# Nanobody substitutions against a DUF3006 protein

The target, a DUF3006 domain-containing protein from Eubacteriales: MKKVIIDRFEGDFAVCEDEDRKIINIEKSRLPKDAKEGTVLIIMGDKEDDIKVDYAETEARKSRIKRMMDSLFN

The starting binder, a nanobody (VHH): EVQLVESGGGLVQPGGSLTLSCAASGSTSTFFYMAWYRQAPGKKRELVAGILNNGYARYADSVKGRFTISRDNAKNSVYLQMNSLRAEDTAVYYCAVSETGDLRALHWGQGTLVTVSS

Co-folded model of the target and the binder:
């Protein structure tokens, strides 16, 4: 089980970053339909439906980044 | 190597408008965070506006309502539309970007001068 974050989409791929900040490309066809930039994914295997959205961590990450950005504008 | 090139600076009358542009070269990646800072003579560099790759944008209070930040992810570019310019907006404007979720790990451009004067 591996967690990655979608940084962006390029062509047919989502460009993702893993916990070690390594870039991993994932074909869009393997992604849950609601996946978008900033979505945290759980990769359970190599099969098409083995990728799920970690909704709790996706929301937690959004909150952390928003707080960090807000703190820059004190 | 990431290189940032700002453009669009110049001399403008109070009340006028300018659009600043910043293009990244030497990188094929969409940047997670892009921002504009400015530094007026004798003052500290200050954050003017920032925008995330999902379009979430924030502004310094001094420019809110007058400046609009935007980005074109396909061109790896960020823009600053500056309207209703005032003499106090005179500064060197710097583009800054981050490739990761660390909004403080910035690459910087060389700056473009904006002068607001009669």
């Amino acid at each position: 089980m591996k967690k990655v974050i979608i940084d962006r989409f390029e062509g047919d791929f989502a460009v993702c970053e893993d916990e070690d900040r390594k870039i991993i490309n994932i074909e869009k066809s393997r992604l849950p339909k609601d996946a978008k930039e900033g979505t945290v994914l759980i990769i359970m295997g190599d099969k098409e439906d083995d990728i799920k959205v970690d909704y709790a961590e996706t929301e937690a990450r959004k909150s952390r980044i928003k707080r960090m950005m807000d703190s820059l504008f004190n | 190597e990431v290189q940032l090139v700002e453009s669009g600076g110049g001399l403008v009358q109070p009340g006028g408008s300018l659009t600043l542009s910043c293009a990244a070269s030497g990188s094929t990646s969409t940047f997670f965070y892009m921002a504009w800072y400015r530094q007026a003579p004798g003052k500290k560099r200050e954050l003017v506006a920032g925008i995330l790759n999902n379009g979430y944008a924030r502004y310094a209070d001094s420019v809110k309502g007058r400046f609009t930040i935007s980005r074109d992810n396909a061109k790896n570019s960020v823009y600053l539309q500056m309207n209703s310019l005032r003499a106090e907006d005179t500064a060197v404007y710097y583009c800054a970007v981050s490739e990761t979720g660390d909004l403080r790990a910035l690459h910087w451009g060389q700056g473009t001068l904006v002068t607001v004067s009669s």

The target site had two parts. Its helical portion combined hydrophobic I65, M68, M69, L72 and F73 with polar or charged R61, K62, K66, D70 and S71. Its strands contributed I5, C16 and I23, along with charged D7, R8, E17, R21 and K22.

All structures and binding outcomes here were computed, not measured. Each round changed the working design, meaning the best one so far, and was compared with it. Numbering runs sequentially along each chain rather than following an antibody scheme.

## Round 1: T28→A and Y33→W

Two substitutions in the binder's CDR1 loop shortened T28 and enlarged the ring of Y33. The starting design could not be placed reliably on the target, so its contacts were unknown.

Predicted binding was about the same, and the pair was set aside. W33 rested against target M69 and A28 grazed target E10, without evident benefit.

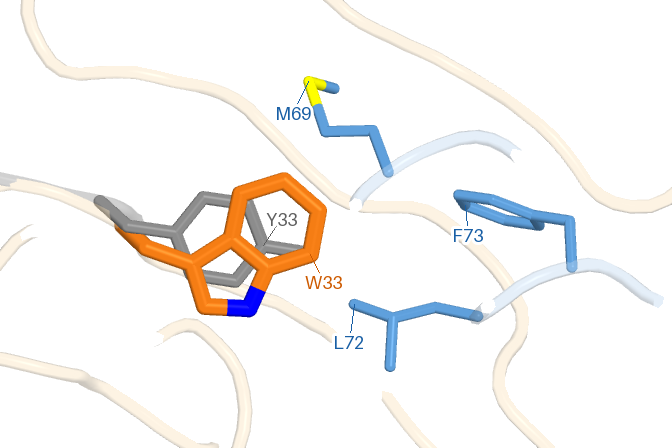
Y33→W near target M69, L72 and F73, with the old side chain gray, the new one orange and target residues blue. Each close-up shows one of several predicted models, with close polar atoms joined by dashes; the description keeps to bonds found in a majority of the models.

## Round 2: T30→S and Y33→F

CDR1 lost a methyl group at T30 and a hydroxyl at Y33, neither of which had known partners.

These conservative changes left predicted binding essentially unchanged and were not kept. The binder's placement remained uncertain.

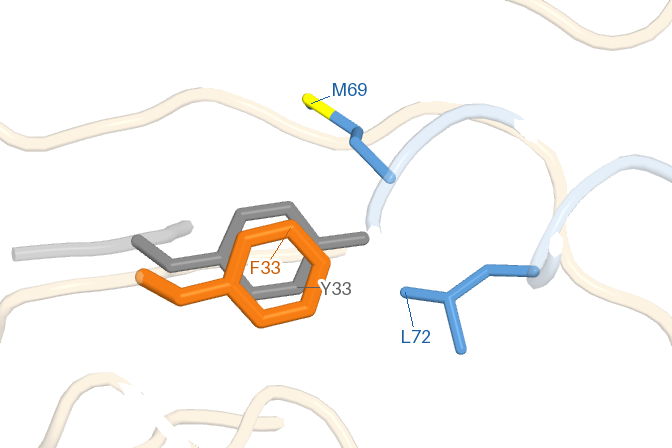
Y33→F beside target M69 and L72.

## Round 3: L52→I and R58→Y

In CDR2, whose contacts were also unknown, L52 became its β-branched isomer and positively charged R58 became a neutral aromatic.

The pair was predicted to weaken binding and was dropped. Without a dependable model of the complex, the loss had no structural explanation.

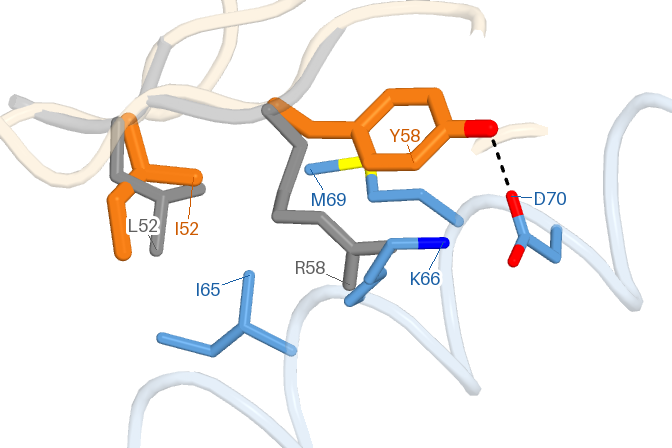
R58→Y and L52→I near target I65, K66, M69 and D70, with the old binder superimposed on the new pose.

## Round 4: L103→V and R104→I

In CDR3, L103 was shortened and R104 traded its charge for a hydrophobic branch. Neither had established contacts.

No appreciable change in binding was predicted, so the starting design stayed. The variant also lacked a reliable pose.

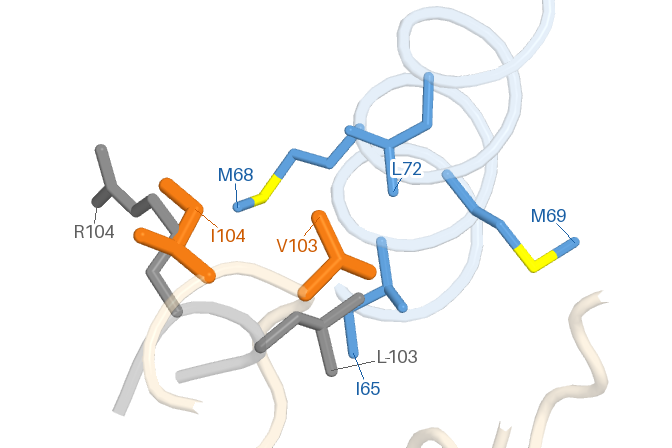
L103→V and R104→I with target I65, M68, M69 and L72.

## Round 5: T100→S

This substitution kept the hydroxyl of CDR3 residue T100, whose partners were unknown, and removed its methyl group.

Predicted binding held steady, and serine was not adopted. Its contacts could not be assigned.

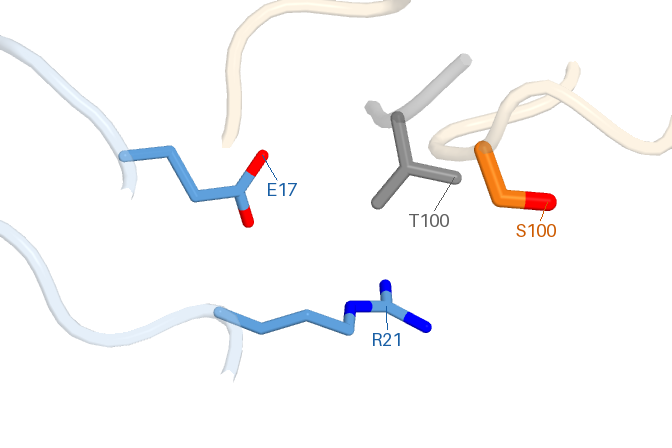
T100→S near target E17 and R21.

## Round 6: L52→W and G101→L

Hydrophobic bulk was added at L52 in CDR2 and G101 in CDR3, both still without defined contacts.

Together the substitutions were predicted to weaken binding, and both were discarded. Crowding was conceivable, but no trustworthy pose showed it.

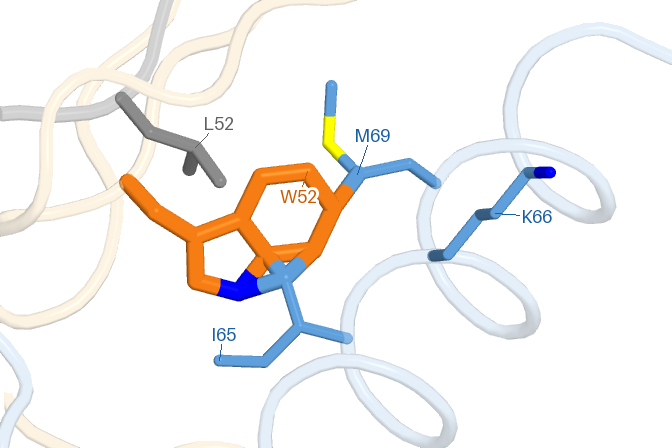
L52→W beside target I65, K66 and M69.

## Round 7: F32→V and Y33→A

Neighbouring CDR1 aromatics, their partners unresolved, gave way to small aliphatic residues.

Binding was predicted to weaken, so the rings stayed. One or both may have supplied useful packing surface, although the variant's placement was too uncertain to tell.

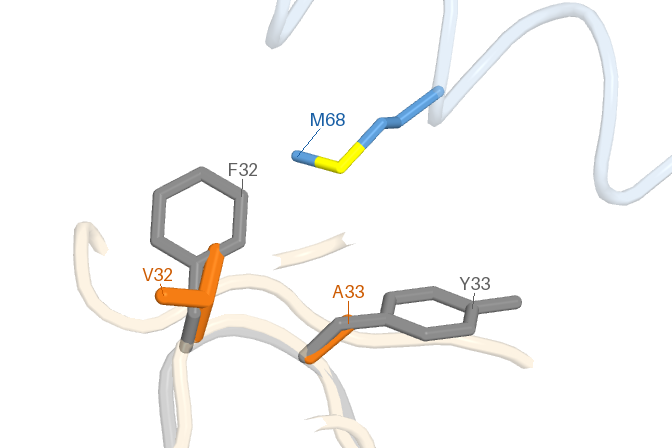
F32→V and Y33→A near target M68, with the old binder superimposed on the new pose.

## Round 8: T30→S and R58→G

Serine again replaced T30 in CDR1, while R58 in CDR2 lost its whole side chain. What either had touched was unknown.

The pair made little difference to predicted binding and was not retained. No dependable interface emerged.

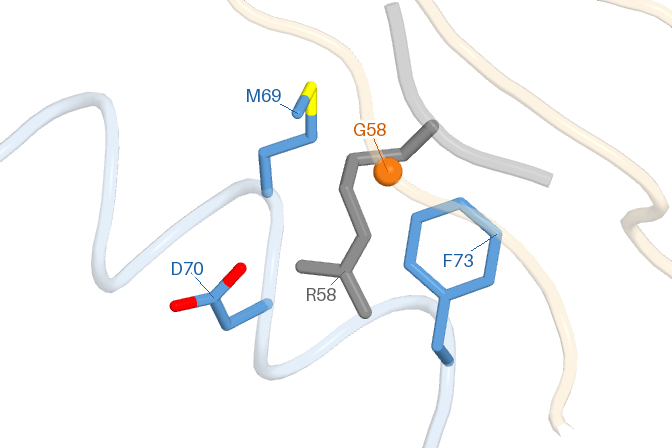
R58→G with target M69, D70 and F73.

## Round 9: F32→Y and Y59→V

F32 in CDR1 gained a hydroxyl, and Y59 in CDR2 became a small branched residue. Neither had assigned contacts beforehand.

This combination was predicted to strengthen binding and became the working design. The binder could now be placed, with Y32 brushing target E37, G38 and R61, and V59 just reaching target F73. Such light contacts did not explain the gain, and neither substitution could be credited alone.

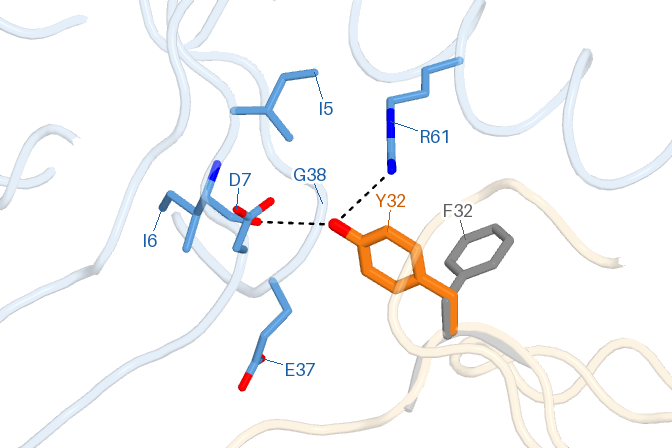
F32→Y near target I5, I6, D7, E37, G38 and R61, with the old binder superimposed on the new pose.

## Round 10: G50→R and Y56→K

Two long, positive side chains entered CDR2. G50 had lain at the edge of target M69 and F73. Y56 had packed against target K66, M69 and D70 and hydrogen-bonded to D70.

The pair was predicted to weaken binding greatly and was rejected. The binder no longer had a reliable pose. Arginine may have been too large and too charged for the hydrophobic surface beside position 50, and lysine may have been repelled by target K66, but the effects were not separated.

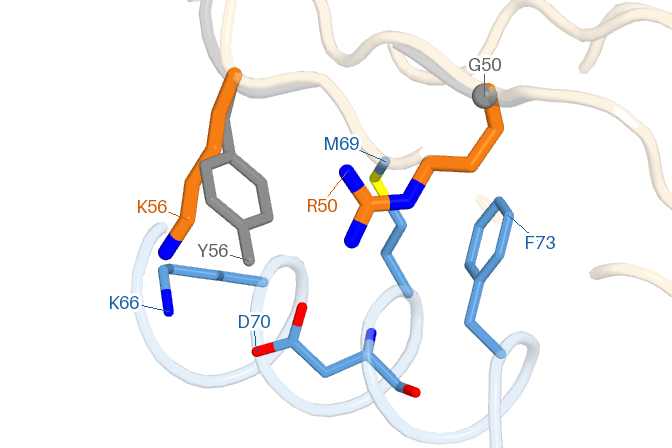
Y56→K and G50→R near target K66, M69, D70 and F73, with the variant superimposed on the earlier design's pose.

## Round 11: S29→F and N54→D

A large ring replaced S29 in CDR1, and N54 in CDR2 became acidic. S29 had contacted target R8 and hydrogen-bonded to the backbone of target F9, whereas N54 had no consistent partner.

Binding was predicted to strengthen greatly, and both substitutions were carried forward. F29 lay against target D7, E17, R21, K22 and I23, while D54 only skimmed target K62.

The surrounding loop also changed partners. Binder T28 lost its hydrogen bond to the F9 backbone but packed against I23, and the backbones of T28 and T30 gained hydrogen bonds to target R8 and D7, respectively. Binder L103 lost its packing against target L72.

The ring plausibly helped by covering I23 and the hydrocarbon stems of the charged residues, although a contribution from D54 could not be excluded.

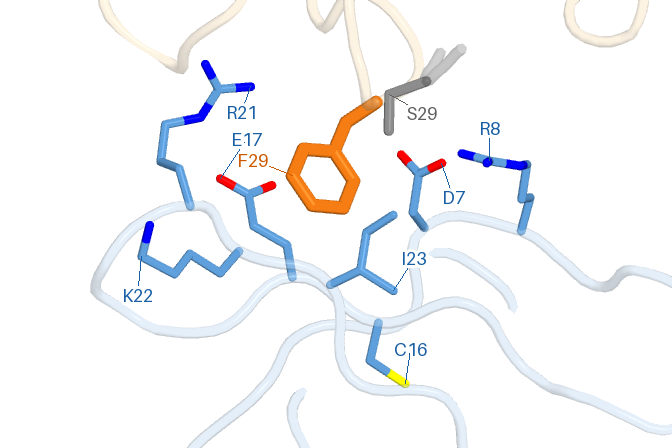
S29→F among target D7, R8, C16, E17, R21, K22 and I23, with the old binder superimposed on the new pose.

## Round 12: Y33→W

Tryptophan was now tried alone in CDR1, where Y33 had rested against target M69 and L72.

It was predicted to weaken binding, so tyrosine remained. W33 kept both partners and added target F73, and binder L103 regained L72. These extra contacts did not account for the loss, though the larger ring may have fitted this interface less comfortably.

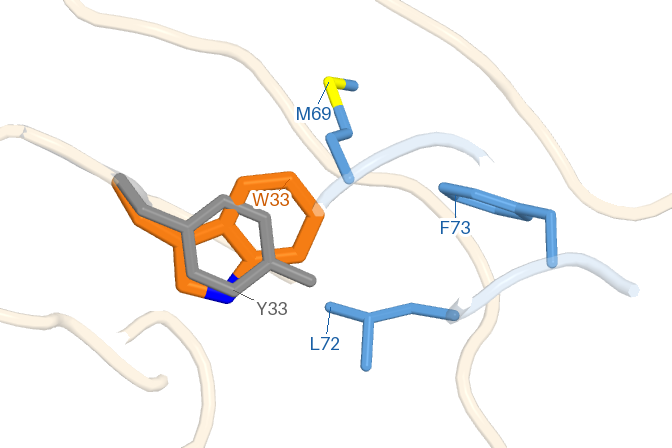
Y33→W beside target M69, L72 and F73.

## Round 13: S27→R and R104→S

CDR1 gained an arginine and CDR3 lost one. S27 had grazed target R21, and R104 had packed against target L72.

The exchange was predicted to weaken binding sharply and was dropped. Neither new residue held a steady contact, and the backbone of binder E99 lost its hydrogen bond to R21. Binder T30 and L103 did gain packing against target D7 and L72, respectively. Possible causes included losing arginine's long stem over L72 and placing a positive charge near R21.

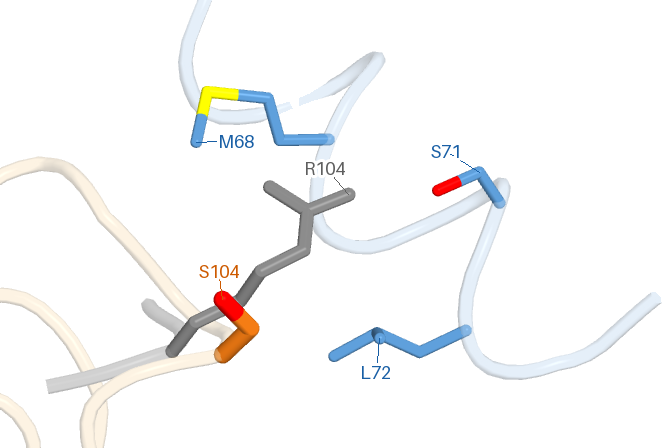
R104→S near target M68, S71 and L72.

## Round 14: G101→P

Proline replaced flexible G101 in CDR3, which had made only marginal contact with target M68.

This single substitution was predicted to strengthen binding and joined the working design. P101 sat against target I65. Its compact ring probably added hydrophobic contact while restraining the loop. Leucine here had been part of an unfavorable pair in round 6, so hydrophobicity alone might not suffice.

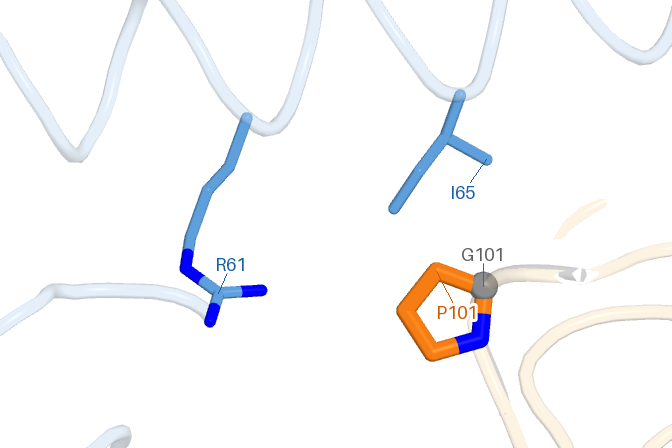
G101→P with target R61 and I65.

## Round 15: V59→Y and T100→N

Tyrosine returned to CDR2, and an amide replaced threonine in CDR3. V59 had lightly touched target F73, and T100 had leaned on target R21.

The two were predicted to weaken binding and were not kept. Y59 still only brushed F73, and N100 scarcely reached R21. Asparagine may have suited this spot less well than threonine, but its effect was not isolated.

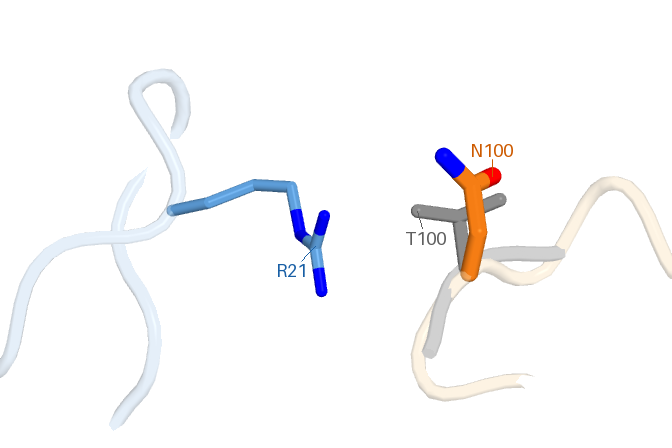
T100→N beside target R21.

## Round 16: Y32→I and V59→Y

The same CDR2 reversion was paired with isoleucine in CDR1. By now Y32 hydrogen-bonded to target E17 and packed against target I65, while V59 grazed target F73.

Predicted binding stayed level, leaving the working design in place. I32 kept the I65 contact without the hydrogen bond, Y59 remained peripheral, and binder T100 lost its packing against target R21. This suggested that neither lost interaction was essential, and that looser R21 contact alone did not explain round 15.

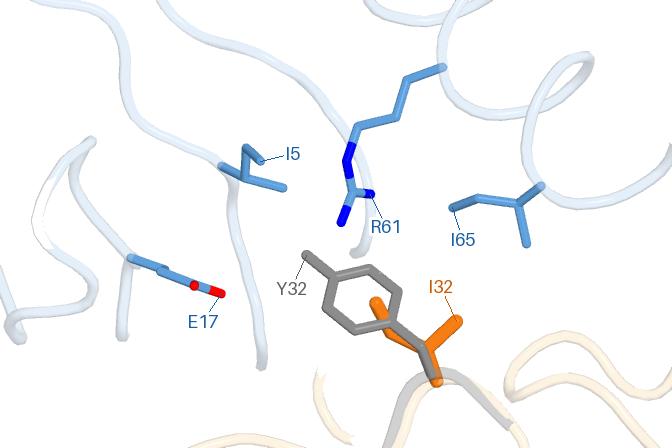
Y32→I near target I5, E17, R61 and I65.

## Round 17: Y56→P and E99→D

Proline entered CDR2, and an acidic CDR3 side chain was shortened. Y56 had covered target K66, M69 and D70, with a hydrogen bond to D70, and E99 had just reached target R21.

Binding was predicted to remain much the same, and the pair was not adopted. P56 retained only K66, while the D99 backbone hydrogen-bonded to R21. Binder R58 and T100 lost their packing against M69 and R21, respectively. Either the tyrosine's contacts were dispensable or other changes compensated.

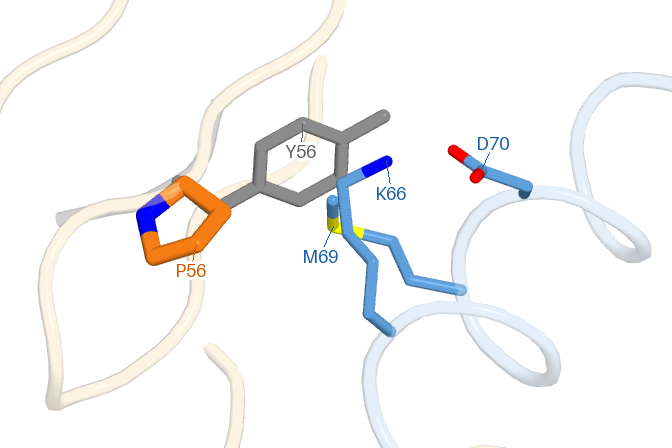
Y56→P with target K66, M69 and D70.

## Round 18: Y33→F and A105→L

Y33 in CDR1, which had lain against target M69 and L72, lost its hydroxyl. A105 in CDR3, which had no lasting target contact, was enlarged.

The predicted effect on binding was neutral, and neither change was kept. F33 preserved both contacts and L105 made no steady ones, suggesting that the ring at position 33 mattered more than its hydroxyl.

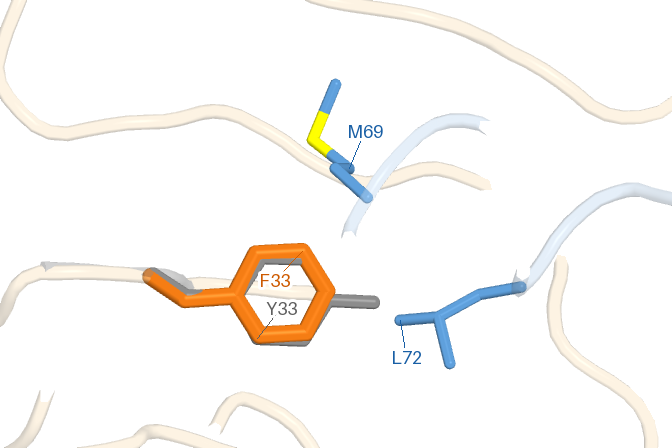
Y33→F beside target M69 and L72.

## The resulting design

The best design overall came from round 14: EVQLVESGGGLVQPGGSLTLSCAASGSTFTFYYMAWYRQAPGKKRELVAGILNDGYARVADSVKGRFTISRDNAKNSVYLQMNSLRAEDTAVYYCAVSETPDLRALHWGQGTLVTVSS

It carried S29→F, F32→Y, N54→D, Y59→V and G101→P. Together these were predicted to strengthen binding greatly over the start, although the modelled interface was only moderately confident.

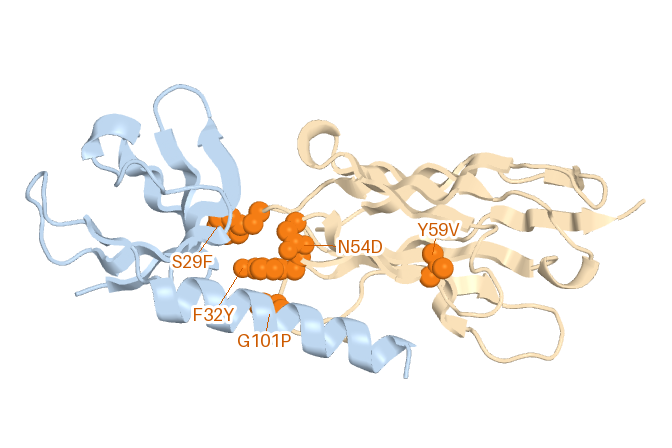
The whole final complex, with the target pale blue, the binder pale orange and side chains that differ from the start as orange spheres.

## What this target wanted from a binder

The predictions favored a binder that engaged both parts of the site. On the strands, that meant an aromatic F29 against target I23 and its charged neighbours, flanked by backbone hydrogen bonds from T28 and T30 to target R8 and D7. This arrangement appeared together with D54.

On the helical portion, they favored well-fitted hydrophobic contact: a compact P101 on target I65, a six-membered aromatic ring at position 33 on target M69 and L72, and probably the long stem of R104 on L72. Binder L52, L103 and framework L47 extended this cover, and R58 formed a salt bridge with target D70. Binder positions 32 and 56 appeared more tolerant, since paired substitutions removed their hydrogen bonds at little predicted cost.

The predictions argued against tryptophan at position 33 and, as a pair, against shrinking both 32 and 33. The steepest predicted losses came from pairs that put positive residues at 50 and 56, or added arginine at 27 while removing it from 104.